# A nanobody against the serine-protein kinase RsbW

Our target was RsbW: MKYSIKVPCCKSKLKTIRSFVDDTLGQYIISDIDLNMLVLAVDEVCANLIVHADKENHLSEECIVLNILVRKNTIVFEVIDFKDHGFDFSNYQEPKLDDLIKSRRKGGLGLMLVRRIMDDVEFKTTNSLNVCRMVKKMPVVNA

Our starting nanobody, numbered sequentially along its chain, was: QVQLQESGGGLVQAGGSLRLSCAASGNTDDVMVYGWYRQAPGKEREFVAAIINGKITHYADSVKGRFTISRDNAKNTVYLQMNSLKPEDTAVYYCASNFGDYWGQGTQVTVSS

Predicted structure:
């Protein structure tokens, strides 16, 4: 099953993204703990994109697309940011010790949380697009 | 394990139109995104348009209002309708799935002034 939503890139839309994940996965037999962890991971990635867009003095007209692909034993999340040119997901990796000490005001721990929740996290960046693909391996049964 | 085959390229005068096709085959059930990219001689490959879940579309600024991406789900085919073509649109056009997991071979579009 394939699910998609497109929202403006602004902080007020994080609730819409969280509700979309919750409503979509609520159709399946998934524990509350697992569901909340998946929502948290997606929320962290989307919030990071929105914070970066805000720093670039950029606007609510920019779009985030969230894709959810539900398979028998796998859930795939893709977060797509169509505004692009200043943000590079390569800086979203776990900080090196030196960087963590010097840049304590950055939220590098958020990506560590995403990588603990998800079985795989892949980033793709082009001139016009940022894509974060997250895979969770778990049994998925219709409710 | 997705194969993509482009067609519909050619030579056209400025102001003209072309429609590109991308036939997808193989394990397409998991493909969420189809896109068009282009590469002019001596330049990097650049994004043109994407269609997500057969419904949500996005375009590069340089083609907005002139190009339309669409999908025929029954035929597993993605189209790029290109109107008001400019010499700057001259390039090899590539179809891609999931932002470049799989690529087609490309089709040449040449726009003469």
């Amino acid at each position: 099953m394939k699910y998609s939503i497109k929202v403006p890139c602004c902080k007020s839309k994080l609730k819409t993204i969280r509700s979309f994940v919750d409503d979509t996965l609520g159709q399946y037999i998934i524990s509350d703990i697992d569901l909340n962890m998946l929502v948290l991971a997606v929320d962290e990635v989307c919030a990071n994109l929105i914070v970066h867009a805000d720093k670039e003095n950029h606007l609510s007209e920019e779009c985030i697309v969230l894709n959810i692909l539900v398979r028998k034993n796998t859930i795939v999340f893709e977060v797509i940011d169509f505004k692009d040119h200043g943000f590079d997901f390569s800086n979203y990796q776990e900080p090196k010790l030196d960087d963590l000490i010097k840049s304590r005001r950055k939220g590098g721990l958020g990506l560590m949380l995403v990588r603990r929740i998800m079985d795989d996290v892949e980033f793709k960046t082009t001139n016009s697009l940022n894509v974060c693909r997250m895979v969770k391996k778990m049994p998925v049964v219709n409710a | 394990q997705v194969q993509l085959q482009e067609s519909g390229g050619g030579l056209v005068q400025a102001g003209g139109s072309l429609r590109l096709s991308c036939a997808a085959s193989g394990n397409t059930d998991d493909v969420m995104v189809y896109g068009w990219y282009r590469q002019a001689p001596g330049k990097e490959r650049e994004f043109v348009a994407a269609i997500i879940n057969g419904k949500i579309t996005h375009y590069a600024d340089s083609v907005k209002g002139r190009f339309t991406i669409s999908r025929d789900n029954a035929k597993n085919t993605v189209y790029l309708q290109m109107n008001s073509l400019k010499p700057e649109d001259t390039a090899v056009y590539y179809c891609a799935s999931n932002f470049g997991d799989y690529w087609g071979q490309g089709t040449q579009v040449t726009v003469s002034s």

Nothing was measured at the bench: every structure and every effect on binding was a computed prediction.

## CDR1 and its neighbour CDR2

We began with D30E+I52L. The binder's D30 lay against target L69 and formed a salt bridge with target R71, while its I52 rested on target V65 and F82. Following these swaps, the complex was predicted to be less stable, so the starting design remained the parent sequence. The variant could not be placed reliably, which left no contacts to explain why such conservative changes hurt.

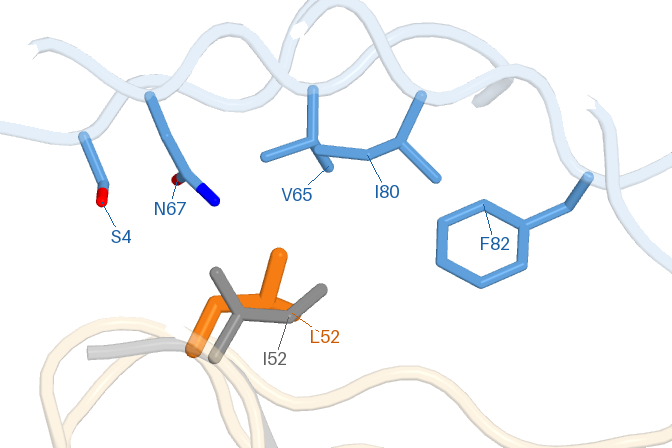
I52L is shown with the old side chain gray, the new one orange, and target S4, V65, N67, I80 and F82 blue. Here and below, any dashes link polar atoms that lie close in one sampled model; only those that persist from model to model count as bonds in the text.

Round two tried T28I+V31F. Binder T28 grazed target K2, and V31 made a backbone hydrogen bond to it. Relative to the parent sequence, this was a better predicted binder, and both swaps were carried forward. I28 had no steady contact, and F31 kept the backbone bond. In the framework, Y37 gained contact with target T126 and N127, and R45 a backbone bond to that N127. The benefit may therefore have been indirect, and neither swap could claim it alone.

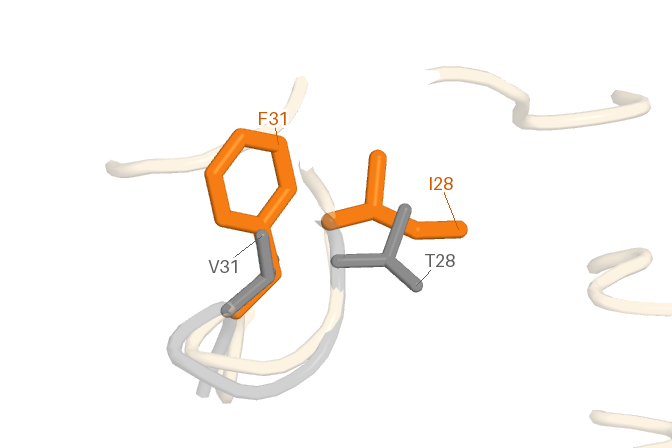
V31F+T28I is shown, with no target residue near enough to draw.

## Across the CDR loops

Round three brought N53Y+H58F+F99T. Binder N53 touched target S4, H58 met target F82, and F99 lay on target I80 and V131, with a backbone bond to T126. If these swaps were made, the prediction went, the nanobody would bind far worse. No dependable pose emerged. Threonine probably covered that hydrophobic patch less well than phenylalanine, although the other swaps could have contributed.

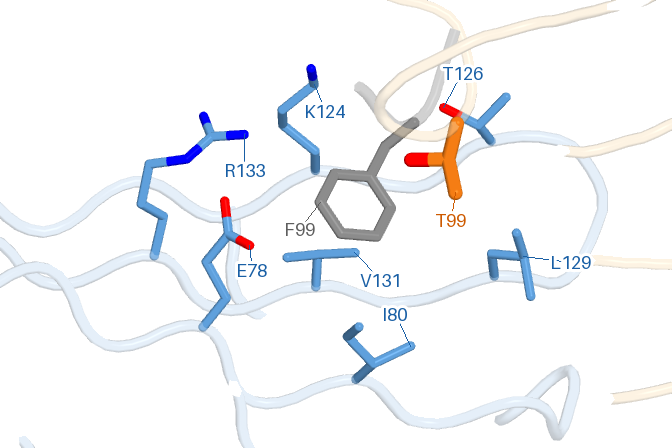
F99T is overlaid on the parent sequence's pose, near target I80, T126, L129 and V131.

Round four was F31V+N98G. Binder F31 held the backbone bond to target K2, and N98 brushed target K124 and R133. The pair left the nanobody a weaker binder in the prediction. V31 now scarcely reached K2, G98 had no steady partner, and the binder's F99 lost its backbone bond to target T126. Glycine may have loosened CDR3, but its effect was not isolated.

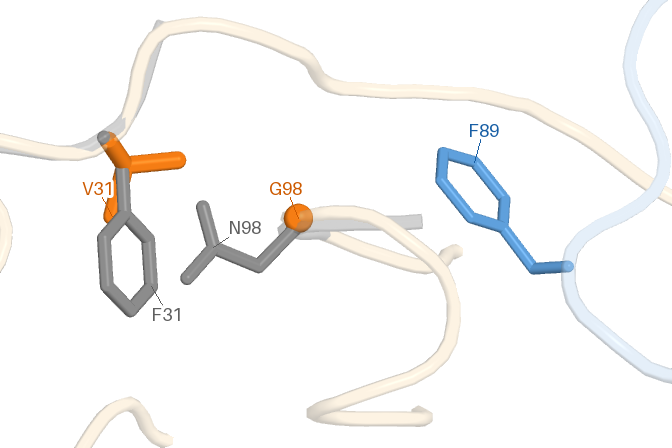
N98G+F31V is shown near target F89, with the old binder overlaid on the new pose.

In round five came M32F+I52V. Binder M32 sat against target K2 and N67, and I52 against target V65 and F82. The swaps made predicted binding far weaker. F32 extended its reach to target I68 and L69, but V52 lost F82. Valine is a carbon shorter than isoleucine, and a rigid ring may have fitted less comfortably than flexible methionine, despite touching more.

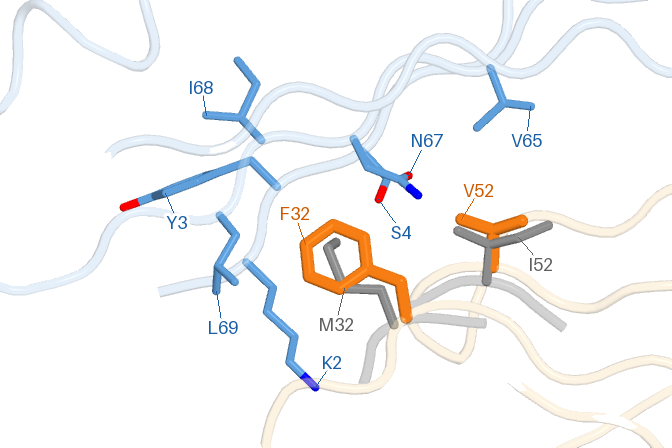
M32F+I52V is shown with target K2, V65, N67, I68 and L69.

Round six changed CDR3 with F99P+D101G. Binder F99 covered target I80 and V131 and bonded to T126, while D101 formed a salt bridge with target K124. The computed verdict was strongly affinity-reducing, with no trustworthy pose. Proline has neither an aromatic ring nor a backbone NH, and glycine has no charge, so the loop plausibly lost both its packing and its polar grip.

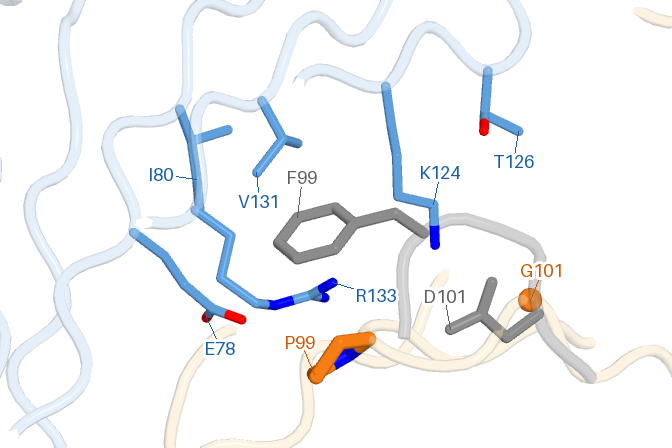
F99P+D101G is overlaid on the parent sequence's pose, near target I80, K124, V131 and R133.

Round seven tried D30Q+F99N. Binder D30 touched target L69 and paired with R71, and F99 still covered target I80 and V131. Following the swaps, the modelled complex was less stable. Q30 leaned on R71 without a salt bridge. N99 kept V131 and hydrogen-bonded to target E78, but gave up I80 and the bond to T126. The new polar contact apparently could not repay those losses.

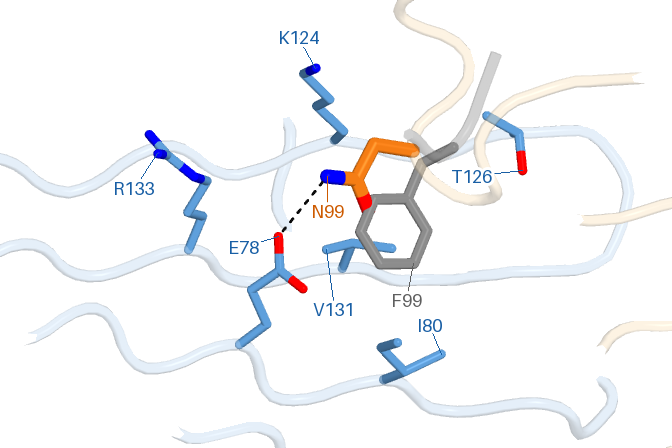
F99N is shown among target E78, I80, T126 and V131.

Round eight was M32F+I52V+N53D. Binder M32 contacted target K2 and N67, I52 target V65 and F82, and N53 target S4. Relative to the parent sequence, the result was a poorer predicted binder. F32 spread onto target Y3 and S4, while V52 and D53 made only glancing contacts. A looser CDR2 was a plausible cause.

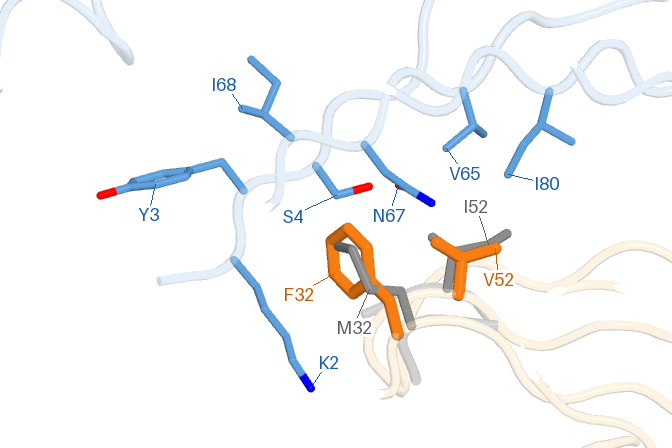
M32F+I52V is shown beside target K2, Y3, S4, V65 and N67.

Round nine combined F31V+V33T+K55D. Binder F31 had its backbone bond to target K2, V33 just reached target N67 and I80, and K55 had no steady contact. With these swaps made, the nanobody was expected to bind far better, and this became the parent sequence.

V31 kept the backbone bond, and T33 hydrogen-bonded to N67. Binder M32 gained target L69 and N98 a backbone bond to target R133, while the framework contacts from round two disappeared. Threonine is about valine's size but carries a hydroxyl, which likely suited the asparagine opposite. D55 made no steady contact, though the charge reversal might have helped near the target's lysines. The credit could not be divided among the swaps.

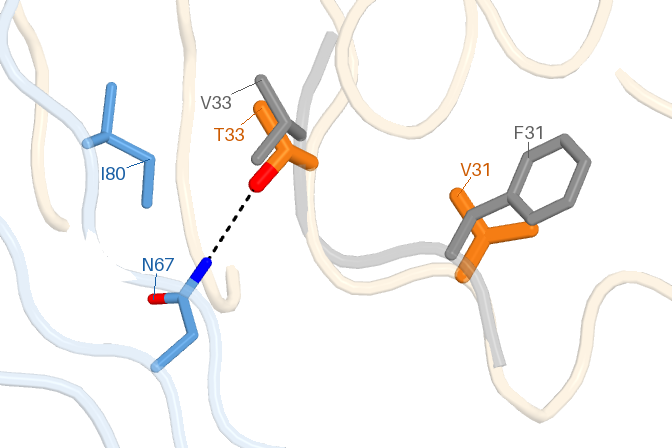
V33T+F31V is shown with target N67 and I80.

## Along the target's first strand

Round ten tried D29S+M32Q. Binder D29 made a backbone bond to target K2, and M32 lay across target K2, N67 and L69. The swaps left a weaker predicted binder. S29 had no lasting contact, Q32 only skimmed K2, and the pose shifted, separating binder D30 from target L69 and R71. Polar glutamine may have been a poor substitute for methionine's greasy side chain.

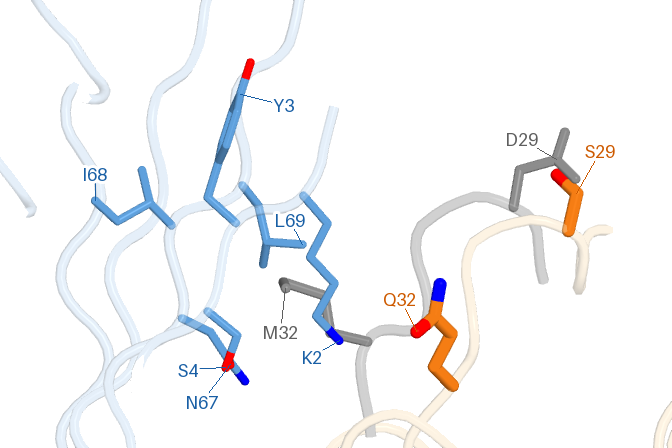
M32Q+D29S is shown near target K2, S4, N67 and L69.

Round eleven was M32H+T57W. Binder M32 had those same partners, and T57 made a backbone bond to target K6. This pair made computed binding weaker. H32 kept K2 and L69 and bonded to target E78, but lost N67, while W57 hardly touched K6. The binder's D30 salt bridge went too. Perhaps the bulky tryptophan disturbed the backbone alignment, though histidine could have shared the blame.

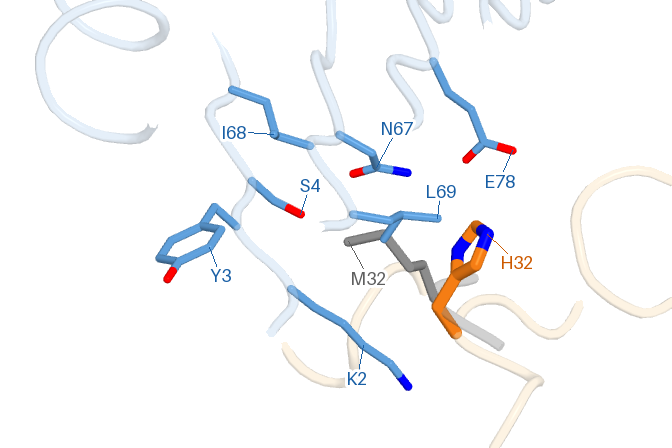
M32H is shown with target K2, N67, L69 and E78.

Round twelve brought V31T+I56V+G100R. Binder V31 bonded through the backbone to target K2, I56 lay along target S4, I5 and K6, and G100 grazed target K124. The prediction marked the set as strongly affinity-reducing. In a shifted pose, T31 met target K2 and L69, V56 target K6, V65 and F82, and R100 target T126. CDR1 lost its backbone bonds to K2 and its salt bridge, which suggested that the new contacts came at the price of a better alignment.

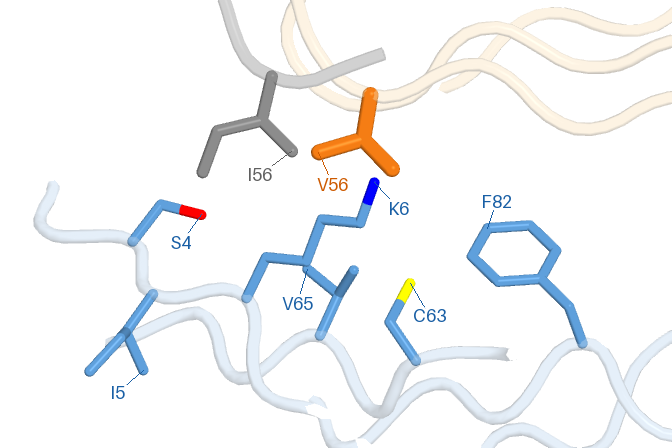
I56V is shown beside target S4, I5, K6, V65 and F82.

Round thirteen tried D30Y+I56G+N98T. Binder D30 engaged target L69 and R71, I56 followed target S4 to K6, and N98 made backbone bonds to target K124 and R133. Following these swaps, the complex was computed to be less stable. The pose moved, and Y30 kept both partners, now hydrogen-bonding to R71. G56 lost steady contact, and T98 traded its bonds for packing against target I80. Removing the side chain at 56 probably loosened the hold on the strand.

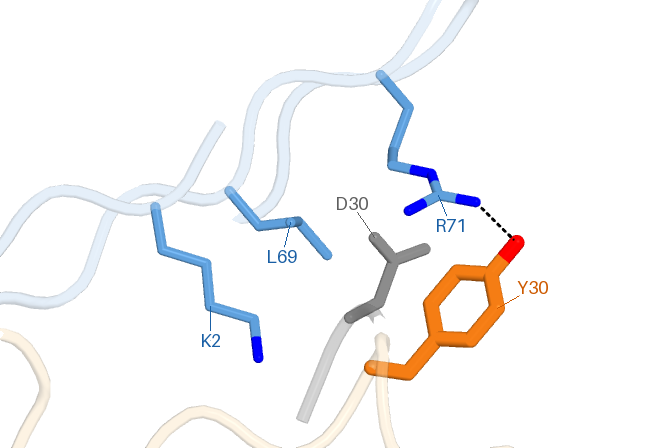
D30Y is shown with target K2, L69 and R71.

## Around the target's F82 and K124

Round fourteen was A50D+N53Q+F99H. Binder A50 brushed target F82, N53 touched target S4 and bonded to the backbone of K2, and F99 nestled among target I80, F82, L129 and V131. Relative to the parent sequence, this was a far poorer predicted binder. D50 pressed on F82, Q53 lost S4, and H99 lost F82 and L129. Placing a charge and a more polar ring against hydrophobic side chains was probably costly.

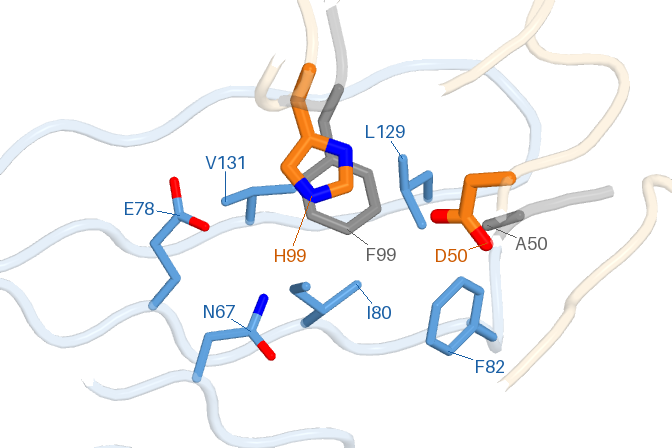
F99H+A50D is shown among target I80, F82, L129 and V131.

Round fifteen combined T33N+F99Q+D101E. Binder T33 bonded to target N67, F99 covered the same hydrophobic patch, and D101 formed salt bridges with target K124 and R133. If these swaps were made, binding was expected to be far worse. N33 bonded to target N67 and E78, but Q99 kept only V131 from the patch, and E101 lost the salt bridges. Binder N98 also lost its backbone bonds, so the damage likely lay in CDR3.

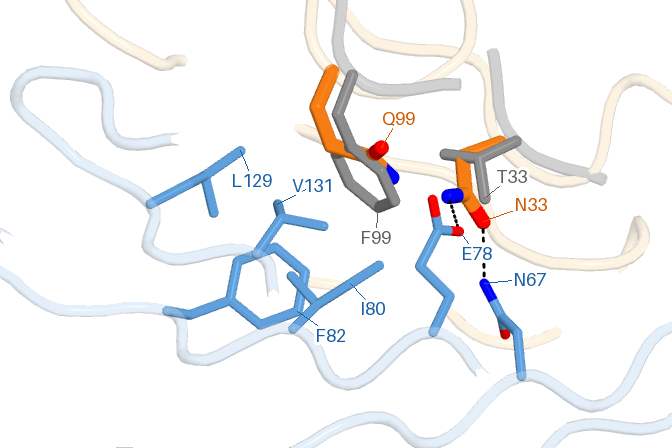
F99Q+T33N is shown with target N67, E78, I80 and V131.

Round sixteen tried A50D+G100R. Both small binder residues made only faint contact, A50 with target F82 and G100 with target K124. The swaps left the nanobody a far weaker predicted binder, with no convincing pose to inspect. Aspartate beside an aromatic ring and arginine beside a lysine were both plausible liabilities.

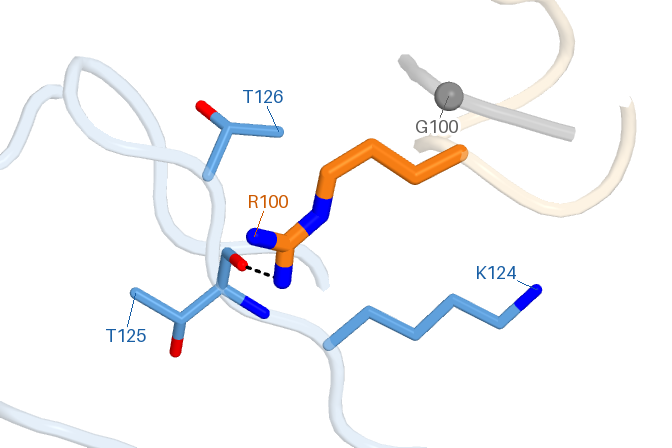
G100R is shown near target K124, T125 and T126.

Round seventeen was D30V+A50V. Binder D30 touched target L69 and paired with R71, and A50 lightly met target F82. The swaps made predicted binding about the same, and the parent sequence stayed. V30 rested on R71 without a salt bridge, and V50 packed against F82. Either that bridge mattered little, or the added hydrophobic contact offset its loss.

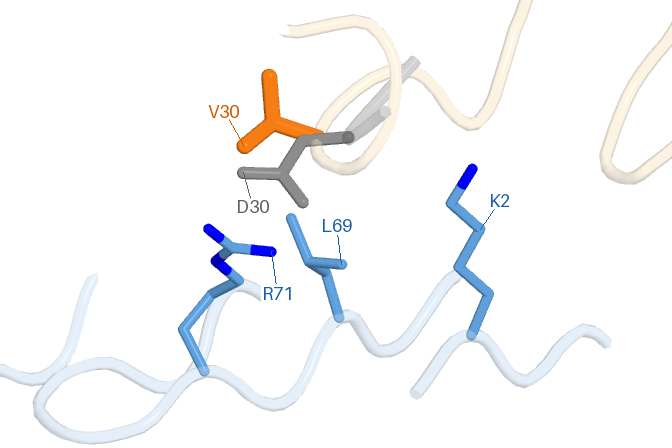
D30V is shown beside target K2, L69 and R71.

## The interface as a whole

The best design came from round nine and carried T28I+V33T+K55D: QVQLQESGGGLVQAGGSLRLSCAASGNIDDVMTYGWYRQAPGKEREFVAAIINGDITHYADSVKGRFTISRDNAKNTVYLQMNSLKPEDTAVYYCASNFGDYWGQGTQVTVSS

It was predicted to bind far better than the start, with moderate confidence in its modelled interface.

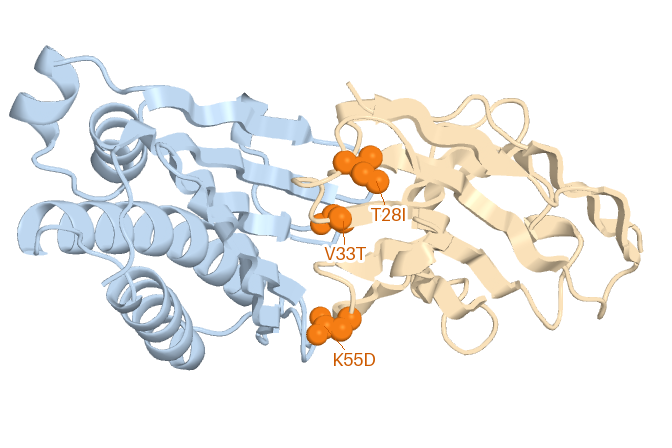
The final complex is shown with the target pale blue, the binder pale orange, and side chains that differ from the start as orange spheres.

So what did RsbW want from a binder? In CDR3, the predictions favored phenylalanine at 99 over target I80, F82, L129 and V131, with binder N98 and D101 engaging target K124 and R133. In CDR2, they favored isoleucine at 52 against target V65 and F82, and at 56 along target S4 to K6. In CDR1, they favored flexible, hydrophobic M32 and a small hydrogen-bonding residue at 33 facing target N67. Backbone bonds to target K2 and K6 accompanied this arrangement, while binder position 30 tolerated valine alongside A50V.

The predictions went against designs with polar residues or proline at binder position 99, aspartate at 50, arginine at 100, rings or glutamine at 32, or smaller side chains at 52, 56 and 98. Because every swap came with others, each of these preferences remained an inference.